Redesigning a minibinder against Dps

The target is the non-specific DNA-binding protein Dps.

Target sequence: MEAEQIGLVDTEVRPIVDELNDYLANYHIHYQKLRGAHWNVKGKSFFTLHVKFEELYTNAVATIDELAERVLTLGKAPLSRYQDYIETATIKEINTIGVEDVQLVEAILEDFTALIEMERKLMESTAAHGDDGTNDMINRFMQFKEKNTWMLRAFCGKS

Starting minibinder: DNWSLSEEDMGEIMKKIVDLENADNLEELGERAYEVVKFIYEVTGEENAEERAEFIKFFGSVFEMKLEQLEEEEEEEEEEQ

In silico complex, binder last:
Amino acid sequence: MEAEQIGLVDTEVRPIVDELNDYLANYHIHYQKLRGAHWNVKGKSFFTLHVKFEELYTNAVATIDELAERVLTLGKAPLSRYQDYIETATIKEINTIGVEDVQLVEAILEDFTALIEMERKLMESTAAHGDDGTNDMINRFMQFKEKNTWMLRAFCGKS
Amino acid sequence: DNWSLSEEDMGEIMKKIVDLENADNLEELGERAYEVVKFIYEVTGEENAEERAEFIKFFGSVFEMKLEQLEEEEEEEEEEQ
């Protein structure tokens, strides 16, 4: 599918696709981190975080699929190899084995900060080029993380 | 819509769910389950009923896991006697 078939200009779409692929790569690193956290979490908040991390990675895999399909809709190809994700992403993997539950939450919150920054940039870029479809999609993803940021902060000792 | 739960209220819900997870017996579990549901309904209304449903579902998932844990502990104790 070419961008002109949905009323967009190809030269303006290419930078958006590059941003989407960067974001997609980071989401994959984040997604596996959530799964590792779900598997390996221990402590007083085990059940609560076990459920929460599963909710988050279930949302993340759905988000990843929507992202990849949007790149295809824009007439380009999504990054599709683990090596591509590792080389492209700025979010770093962690080893989740033996990590304290609060530290796992803090790592996910750091991912949220990075992803939201990418989302705000994407919303600016897509708005400037009239890509309302991408803009609306990214806004939904951002709002999900903003809401969950507040819930996750409850696990990170306030004092 | 613009009446989403505050950060403070969301954090308190999560704290109460952690308290529920750490119940030592079925009586404590029931008391803490009541406190979670009561607080969710105190801080939500028709304007954020979807968020209410999400929190109730999340609470239910944790409650079921804890209930199952306490029931398994009781069964293991009975089998050892």

Every structure and every effect on binding described here is computed, not measured.

Does the binder gain or lose affinity for Dps when the starting design takes on S61V, V62H and Q69M?

Prediction: It loses a great deal. All three positions lie on the binder's third helix, where S61 meets target V51, Q69 meets target F47, and V62 touches both. The variant cannot be placed reliably on Dps. A polar histidine may suit that greasy patch poorly, but its effect cannot be separated from the others. The starting sequence remains the working design.

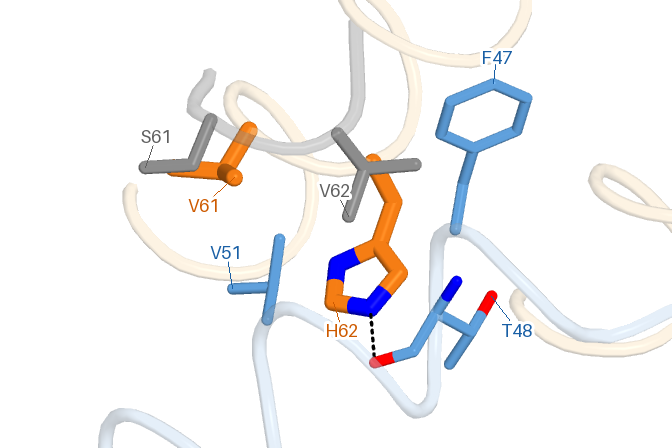
V62H and S61V near target F47, T48 and V51, with old side chains in gray, new ones in orange and target residues in blue. These views use one predicted model apiece and draw its polar contacts as dashes; the text follows the consensus of the predictions, so the two can differ.

Were the binder to carry V18A, how would it fare relative to the working design?

Prediction: Likely worse. V18, on the first helix, rests against target T48 and F155, and with alanine there is no dependable binding arrangement. The two lost methyl groups probably help fill the space between binder and target. Valine stays.

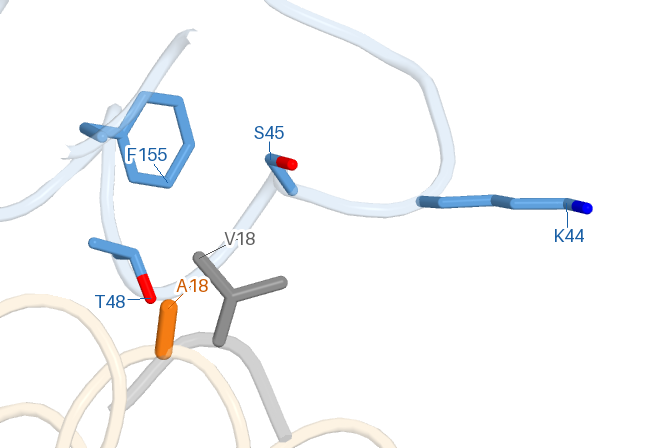
V18A beside target K44, S45, T48 and F155.

How would you describe the impact of V62F, M65I and K66A on binding?

Prediction: Strongly negative, most likely. The original third-helix residues all touch the ring of target F47, while the variant's position on Dps is uncertain. Adding bulk at one site, branching another and trimming the third plausibly spoils the fit around that ring. None is kept.

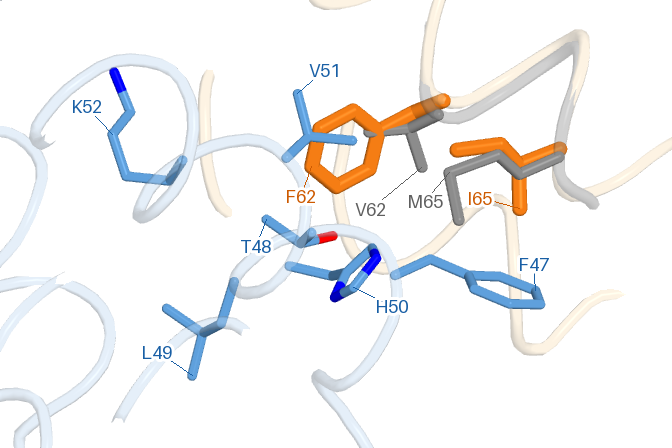
M65I and V62F near target F47, H50 and V51, with the variant overlaid on the earlier design's pose.

Do V18D, F55A and Q69A leave the target bound more firmly than the working design does?

Prediction: No, less firmly. Binder V18 normally meets target T48 and F155, while binder F55 and Q69 meet target M151 and F47, respectively. No trustworthy complex emerges after the changes. A charge beside a hydrophobic patch could be costly, as could cutting two side chains back to alanine. The design is dropped.

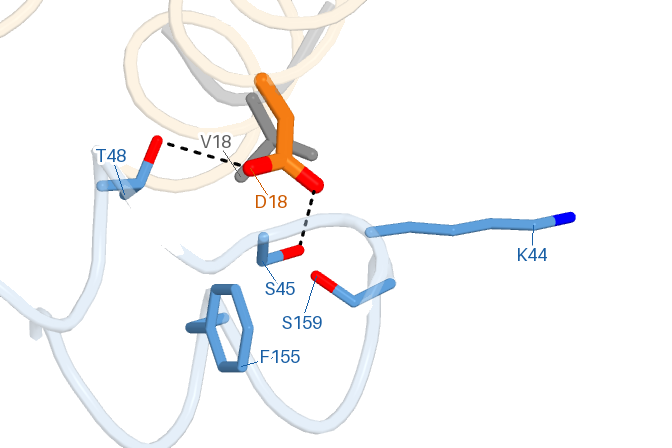
V18D with target T48, F155 and S159.

Is affinity gained or lost with E21R, V62K and K66I?

Prediction: Lost, by a wide margin. Binder E21, on the first helix, hydrogen bonds to the backbone of target F46, F47 and T48, and to the T48 side chain. Binder V62 and K66 both lean on target F47. The variant has no clear placement. Arginine cannot accept hydrogen bonds as glutamate does, and lysine brings charge to a nonpolar spot, so either may contribute. The working design is unchanged.

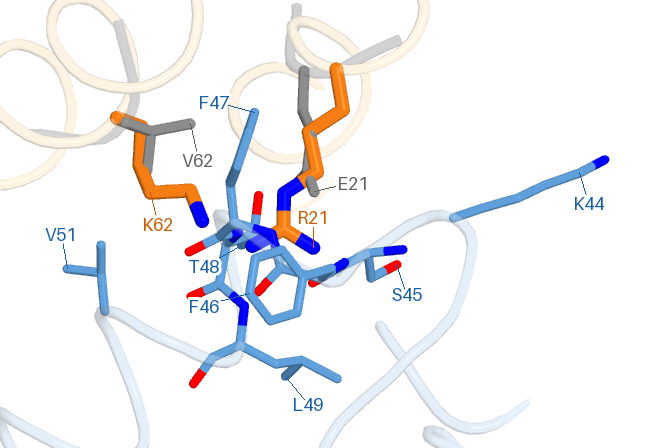
E21R and V62K near target F46, F47, T48 and V51, with the variant superimposed on the earlier design's pose.

How would a binder carrying M10Y fare against Dps?

Prediction: Likely far better than the working design. On the first helix, M10 touches target W150 and M151. Tyrosine keeps both partners and reaches target K147 too, suggesting that a broad ring covers this surface better than a thin, flexible chain.

Elsewhere, binder E51 gains a salt bridge to target K147, and binder M14 and F58 pick up target T48 and M151, respectively. Binder N22 loses its hydrogen bond to the backbone of target K44, and binder E21 its packing against target F46. M10Y joins the working design.

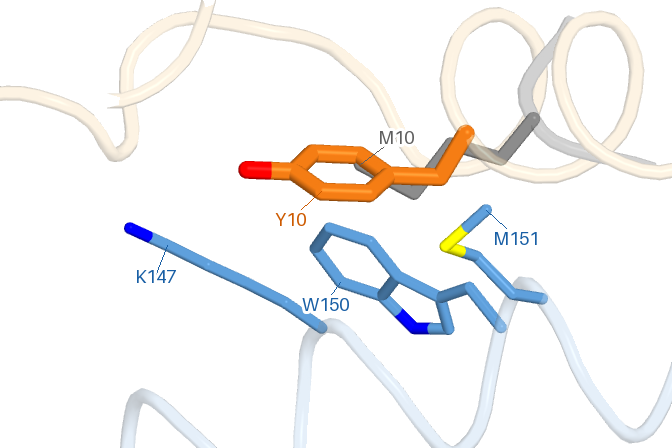
M10Y alongside target K147, W150 and M151.

What impact do E7R, K15R and Q69F have on binding?

Prediction: Negative, most likely. Binder positions 7 and 69 still meet target W150 and F47, respectively, but R15 only grazes target A154, where lysine sits snugly. Binder Y10 also loses target W150, and M14 and F58 give up their newly won contacts. Those losses may outweigh the contacts binder V18 and N22 gain with target T48 and K44. The set is discarded.

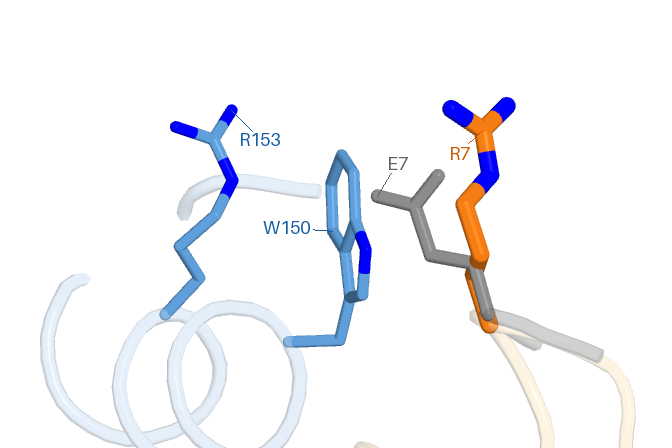
E7R next to target W150 and R153.

Is Dps held more firmly after M14F, K15E and F58L?

Prediction: No, far less firmly. Binder F14 keeps methionine's target partners, T48, M151 and F155, and position 15 moves from target A154 to K158. Binder F58 spans target T48, V51, K52 and M151, whereas leucine reaches only V51. That reduced coverage may matter, along with the loss of binder E51's salt bridge and of V18's contact with target F155. None carries forward.

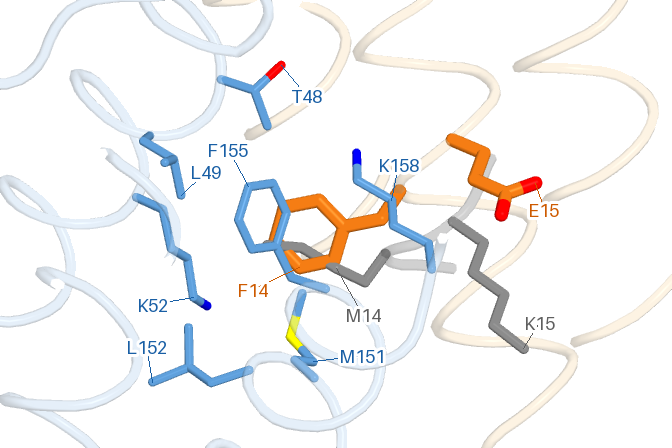
M14F and K15E among target T48, M151, F155 and K158.

Does the E7K variant gain or lose affinity compared with the working design?

Prediction: Neither; affinity is about the same. Lysine lies against target W150 just as glutamate does, although binder Y10 loses touch with target M151. Tolerance of a reversed charge suggests that the side chain's carbon stretch matters more here than its tip. E7 is retained.

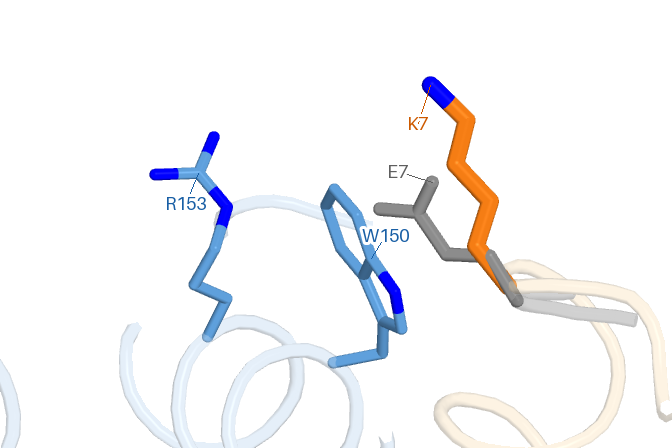
E7K with target W150 and R153.

Were the binder to carry M65L, how would it compare?

Prediction: Likely on par with the working design. Methionine and leucine both sit against target F47, and as hydrophobic residues of similar size they appear to do the same job. The substitution is not adopted here.

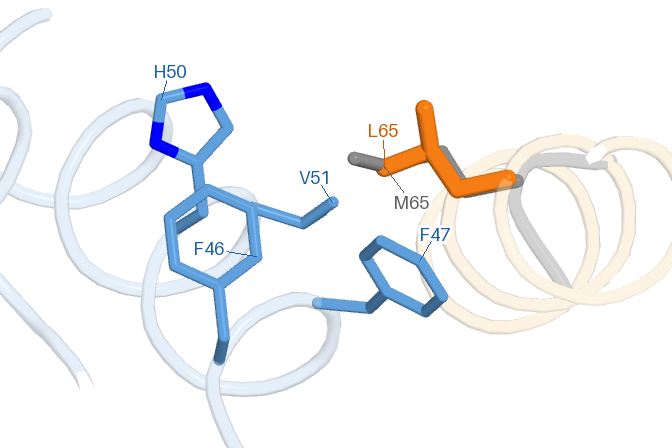
M65L near target F46, F47, H50 and V51.

How do K15F, E21D and M65V together affect binding?

Prediction: Very negatively, most likely. These changes reach the binder's contact with target A154, its hydrogen bonds to target F46 through T48, and its packing against target F47. The resulting complex is too uncertain to show which suffers, so no single substitution takes the blame. The working design stands.

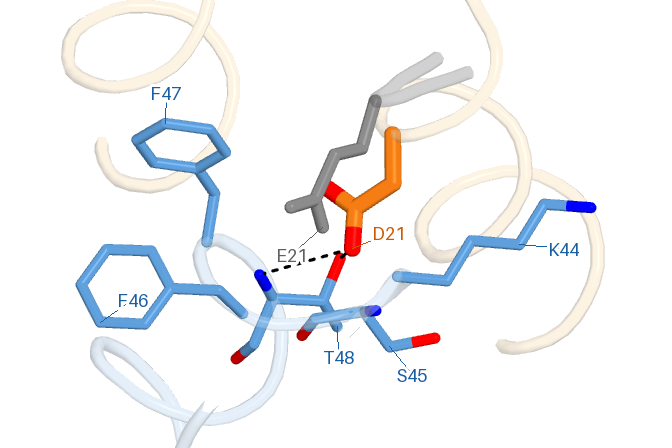
E21D beside target S45, F46, F47 and T48.

Does N22E leave the target bound more firmly?

Prediction: No, less firmly. Binder N22, on the first helix, only brushes target K44. Glutamate could in principle pair with that lysine, yet it makes no lasting contact with Dps. So small a change in contacts does not really explain the decline. N22 stays.

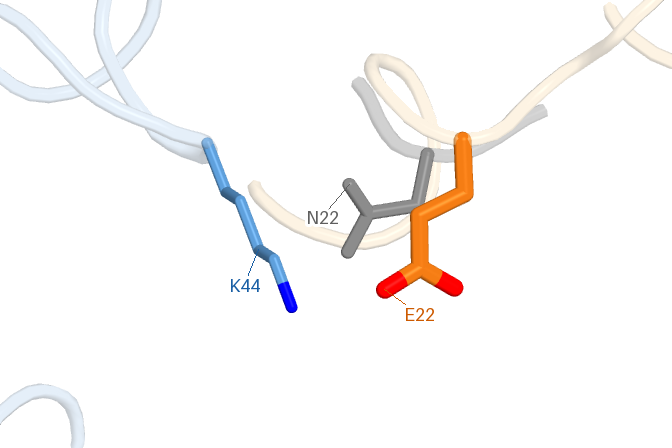
N22E and target K44.

Does affinity rise or fall with V18A, E21L and F58T?

Prediction: It falls sharply. In the working design, V18 touches target F155, E21 supplies hydrogen bonds, and F58 stretches from target T48 across to M151. The variant finds no convincing position. Leucine's side chain cannot hydrogen bond and the other replacements are smaller, so all could contribute. All are rejected.

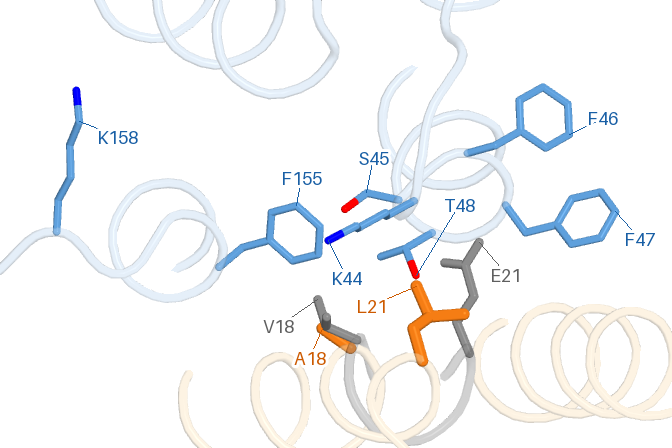
E21L and V18A near target F46, F47, T48 and F155.

How would the binder fare with Y10H, F55I and Q69E?

Prediction: Likely far worse than the working design. Binder Y10 covers target K147, W150 and M151, with binder F55 also on that methionine and Q69 on target F47. The new contacts cannot be read with confidence. Smaller side chains around M151, or a charge beside F47, are possible causes. The design is set aside.

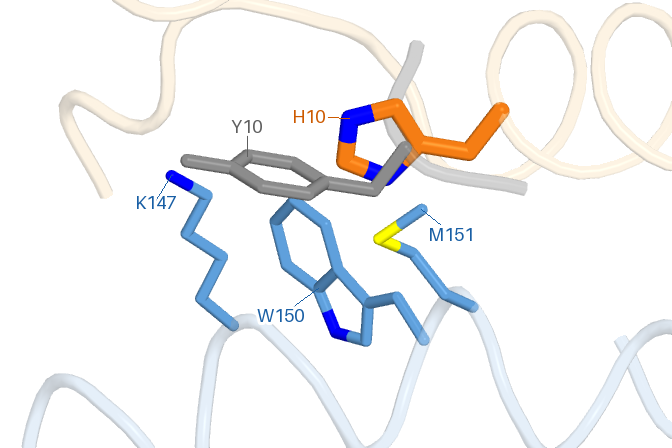
Y10H with target K147, W150 and M151.

What is the impact of F55M on binding?

Prediction: Negative, most likely. Methionine at this third-helix position still reaches target M151. However, binder F58 loses that same residue, M14 loses target T48, and E51's salt bridge breaks. New contacts, including a salt bridge from binder E7 to target R153, apparently do not compensate. The ring may help position its neighbors, and F55 is kept.

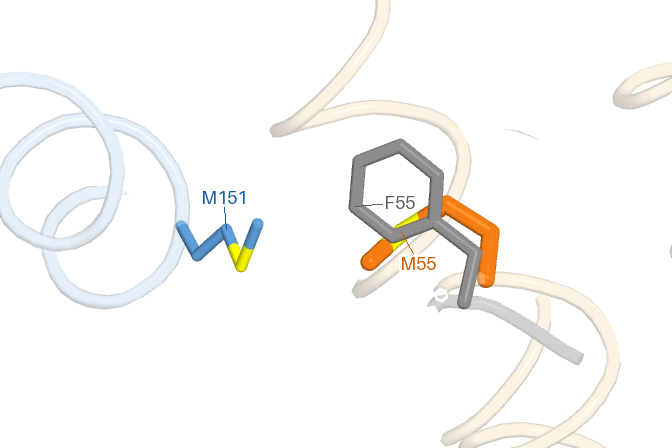
F55M next to target M151.

Do K15R, I17V and M65L give a firmer hold on Dps than the working design has?

Prediction: Yes, a firmer one. Binder position 15 trades packing against target A154 for a hydrogen bond to target S159. The shorter V17 only skims target T48, L65 stays on target F47, and binder M14 shifts from target T48 to K52. M65L is neutral alone, which hints at the first-helix changes, but K15R also appears in a weaker design, so its new bond is only a candidate explanation. All three enter the working design.

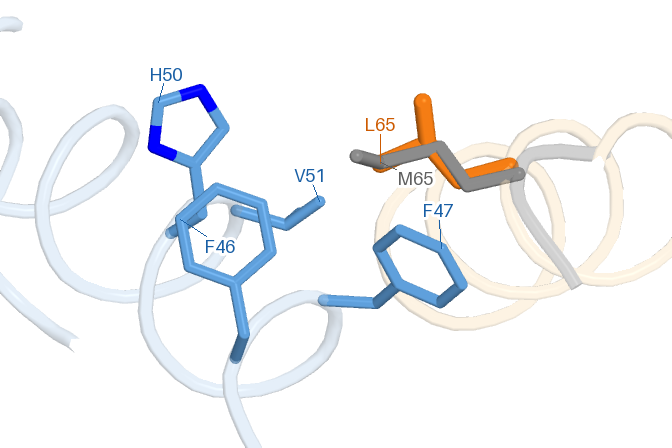
M65L alongside target F46, F47, H50 and V51.

Does a variant with I13V, E21D and Q69H gain or lose affinity?

Prediction: It gains affinity. On the first helix, V13 settles against target M151, which isoleucine hardly reaches. Binder D21 keeps the hydrogen bonds to the backbone of target F47 and T48 and to the T48 side chain, losing the one to F46. Binder H69 remains on target F47, while M14 and V62 take over from F58 against target T48.

The shorter side chains may let the helices seat differently. Since E21D also occurs in a much weaker design, the credit belongs to the combination, which becomes the working design.

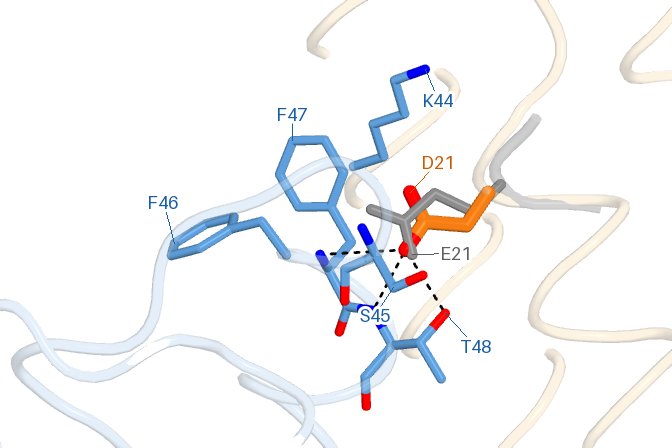
E21D with target S45, F46, F47 and T48.

How would you describe the effect of E7K, M14R and V18M?

Prediction: Strongly negative, most likely. Binder E7 now touches target W150 and pairs with R153, M14 nestles among target T48, M151, A154 and F155, and binder V18 meets F155 too. No reliable complex is found for the variant. Burying arginine's charge at position 14 is a natural suspect, though it is not tested alone. None is kept.

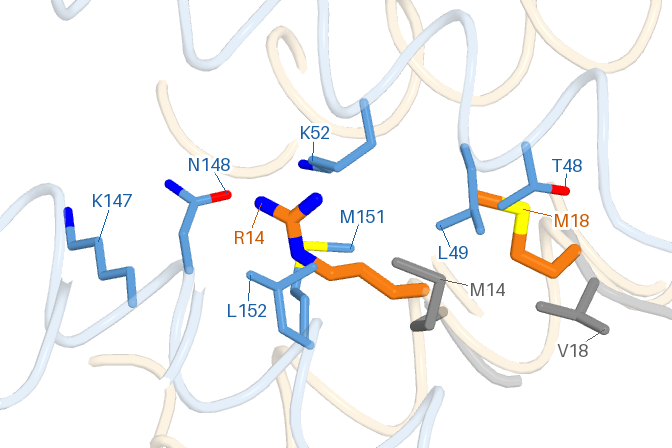
M14R and V18M near target T48, K52 and M151, with the variant overlaid on the earlier design's pose.

Wait for the first helix to carry G11N, and is the target bound more firmly?

Prediction: No, far less firmly. Binder G11 makes only glancing contact with target W150 and A154, while asparagine presses against target A154 and S159. The added contacts do not explain the loss, but glycine's lack of a side chain may be what lets the helix approach closely. G11 stays.

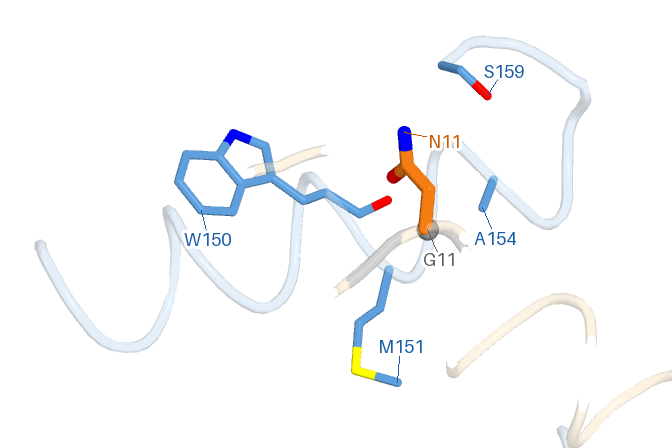
G11N among target W150, M151, A154 and S159.

The best design overall carries M10Y, I13V, K15R, I17V, E21D, M65L and Q69H. It is predicted to bind far better than the starting design, through a confidently modelled interface.

Final sequence: DNWSLSEEDYGEVMRKVVDLDNADNLEELGERAYEVVKFIYEVTGEENAEERAEFIKFFGSVFELKLEHLEEEEEEEEEEQ

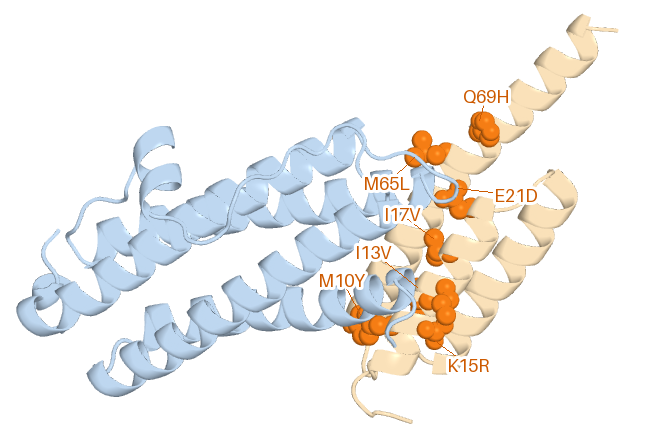
The whole final complex, with Dps in pale blue, the binder in pale orange and side chains that differ from the start as orange spheres.

The predictions favor a binder that covers two largely hydrophobic patches on Dps. Against target W150, M151 and F155, they favor a first helix with tyrosine at position 10, the clearest single gain, supported by methionine at 14, valines at 13 and 18, and glycine at 11. On the third helix, phenylalanine is preferred at 55, and glutamate at 51 pairs with target K147.

Around target F47, T48 and V51, they favor an acidic side chain at binder position 21 to accept hydrogen bonds, phenylalanine at 58, compact valine at 62, and leucine or methionine at 65, with binder S61, K66 and H69 completing the surface. Most of these preferences come from grouped substitutions and are less certain.

The predictions argue against shrinking binder V18, replacing G11 with asparagine, swapping F55 for methionine or putting glutamate at 22. More tentatively, they also disfavor charges at positions 14, 18 and 62, and losing the carboxylate at 21.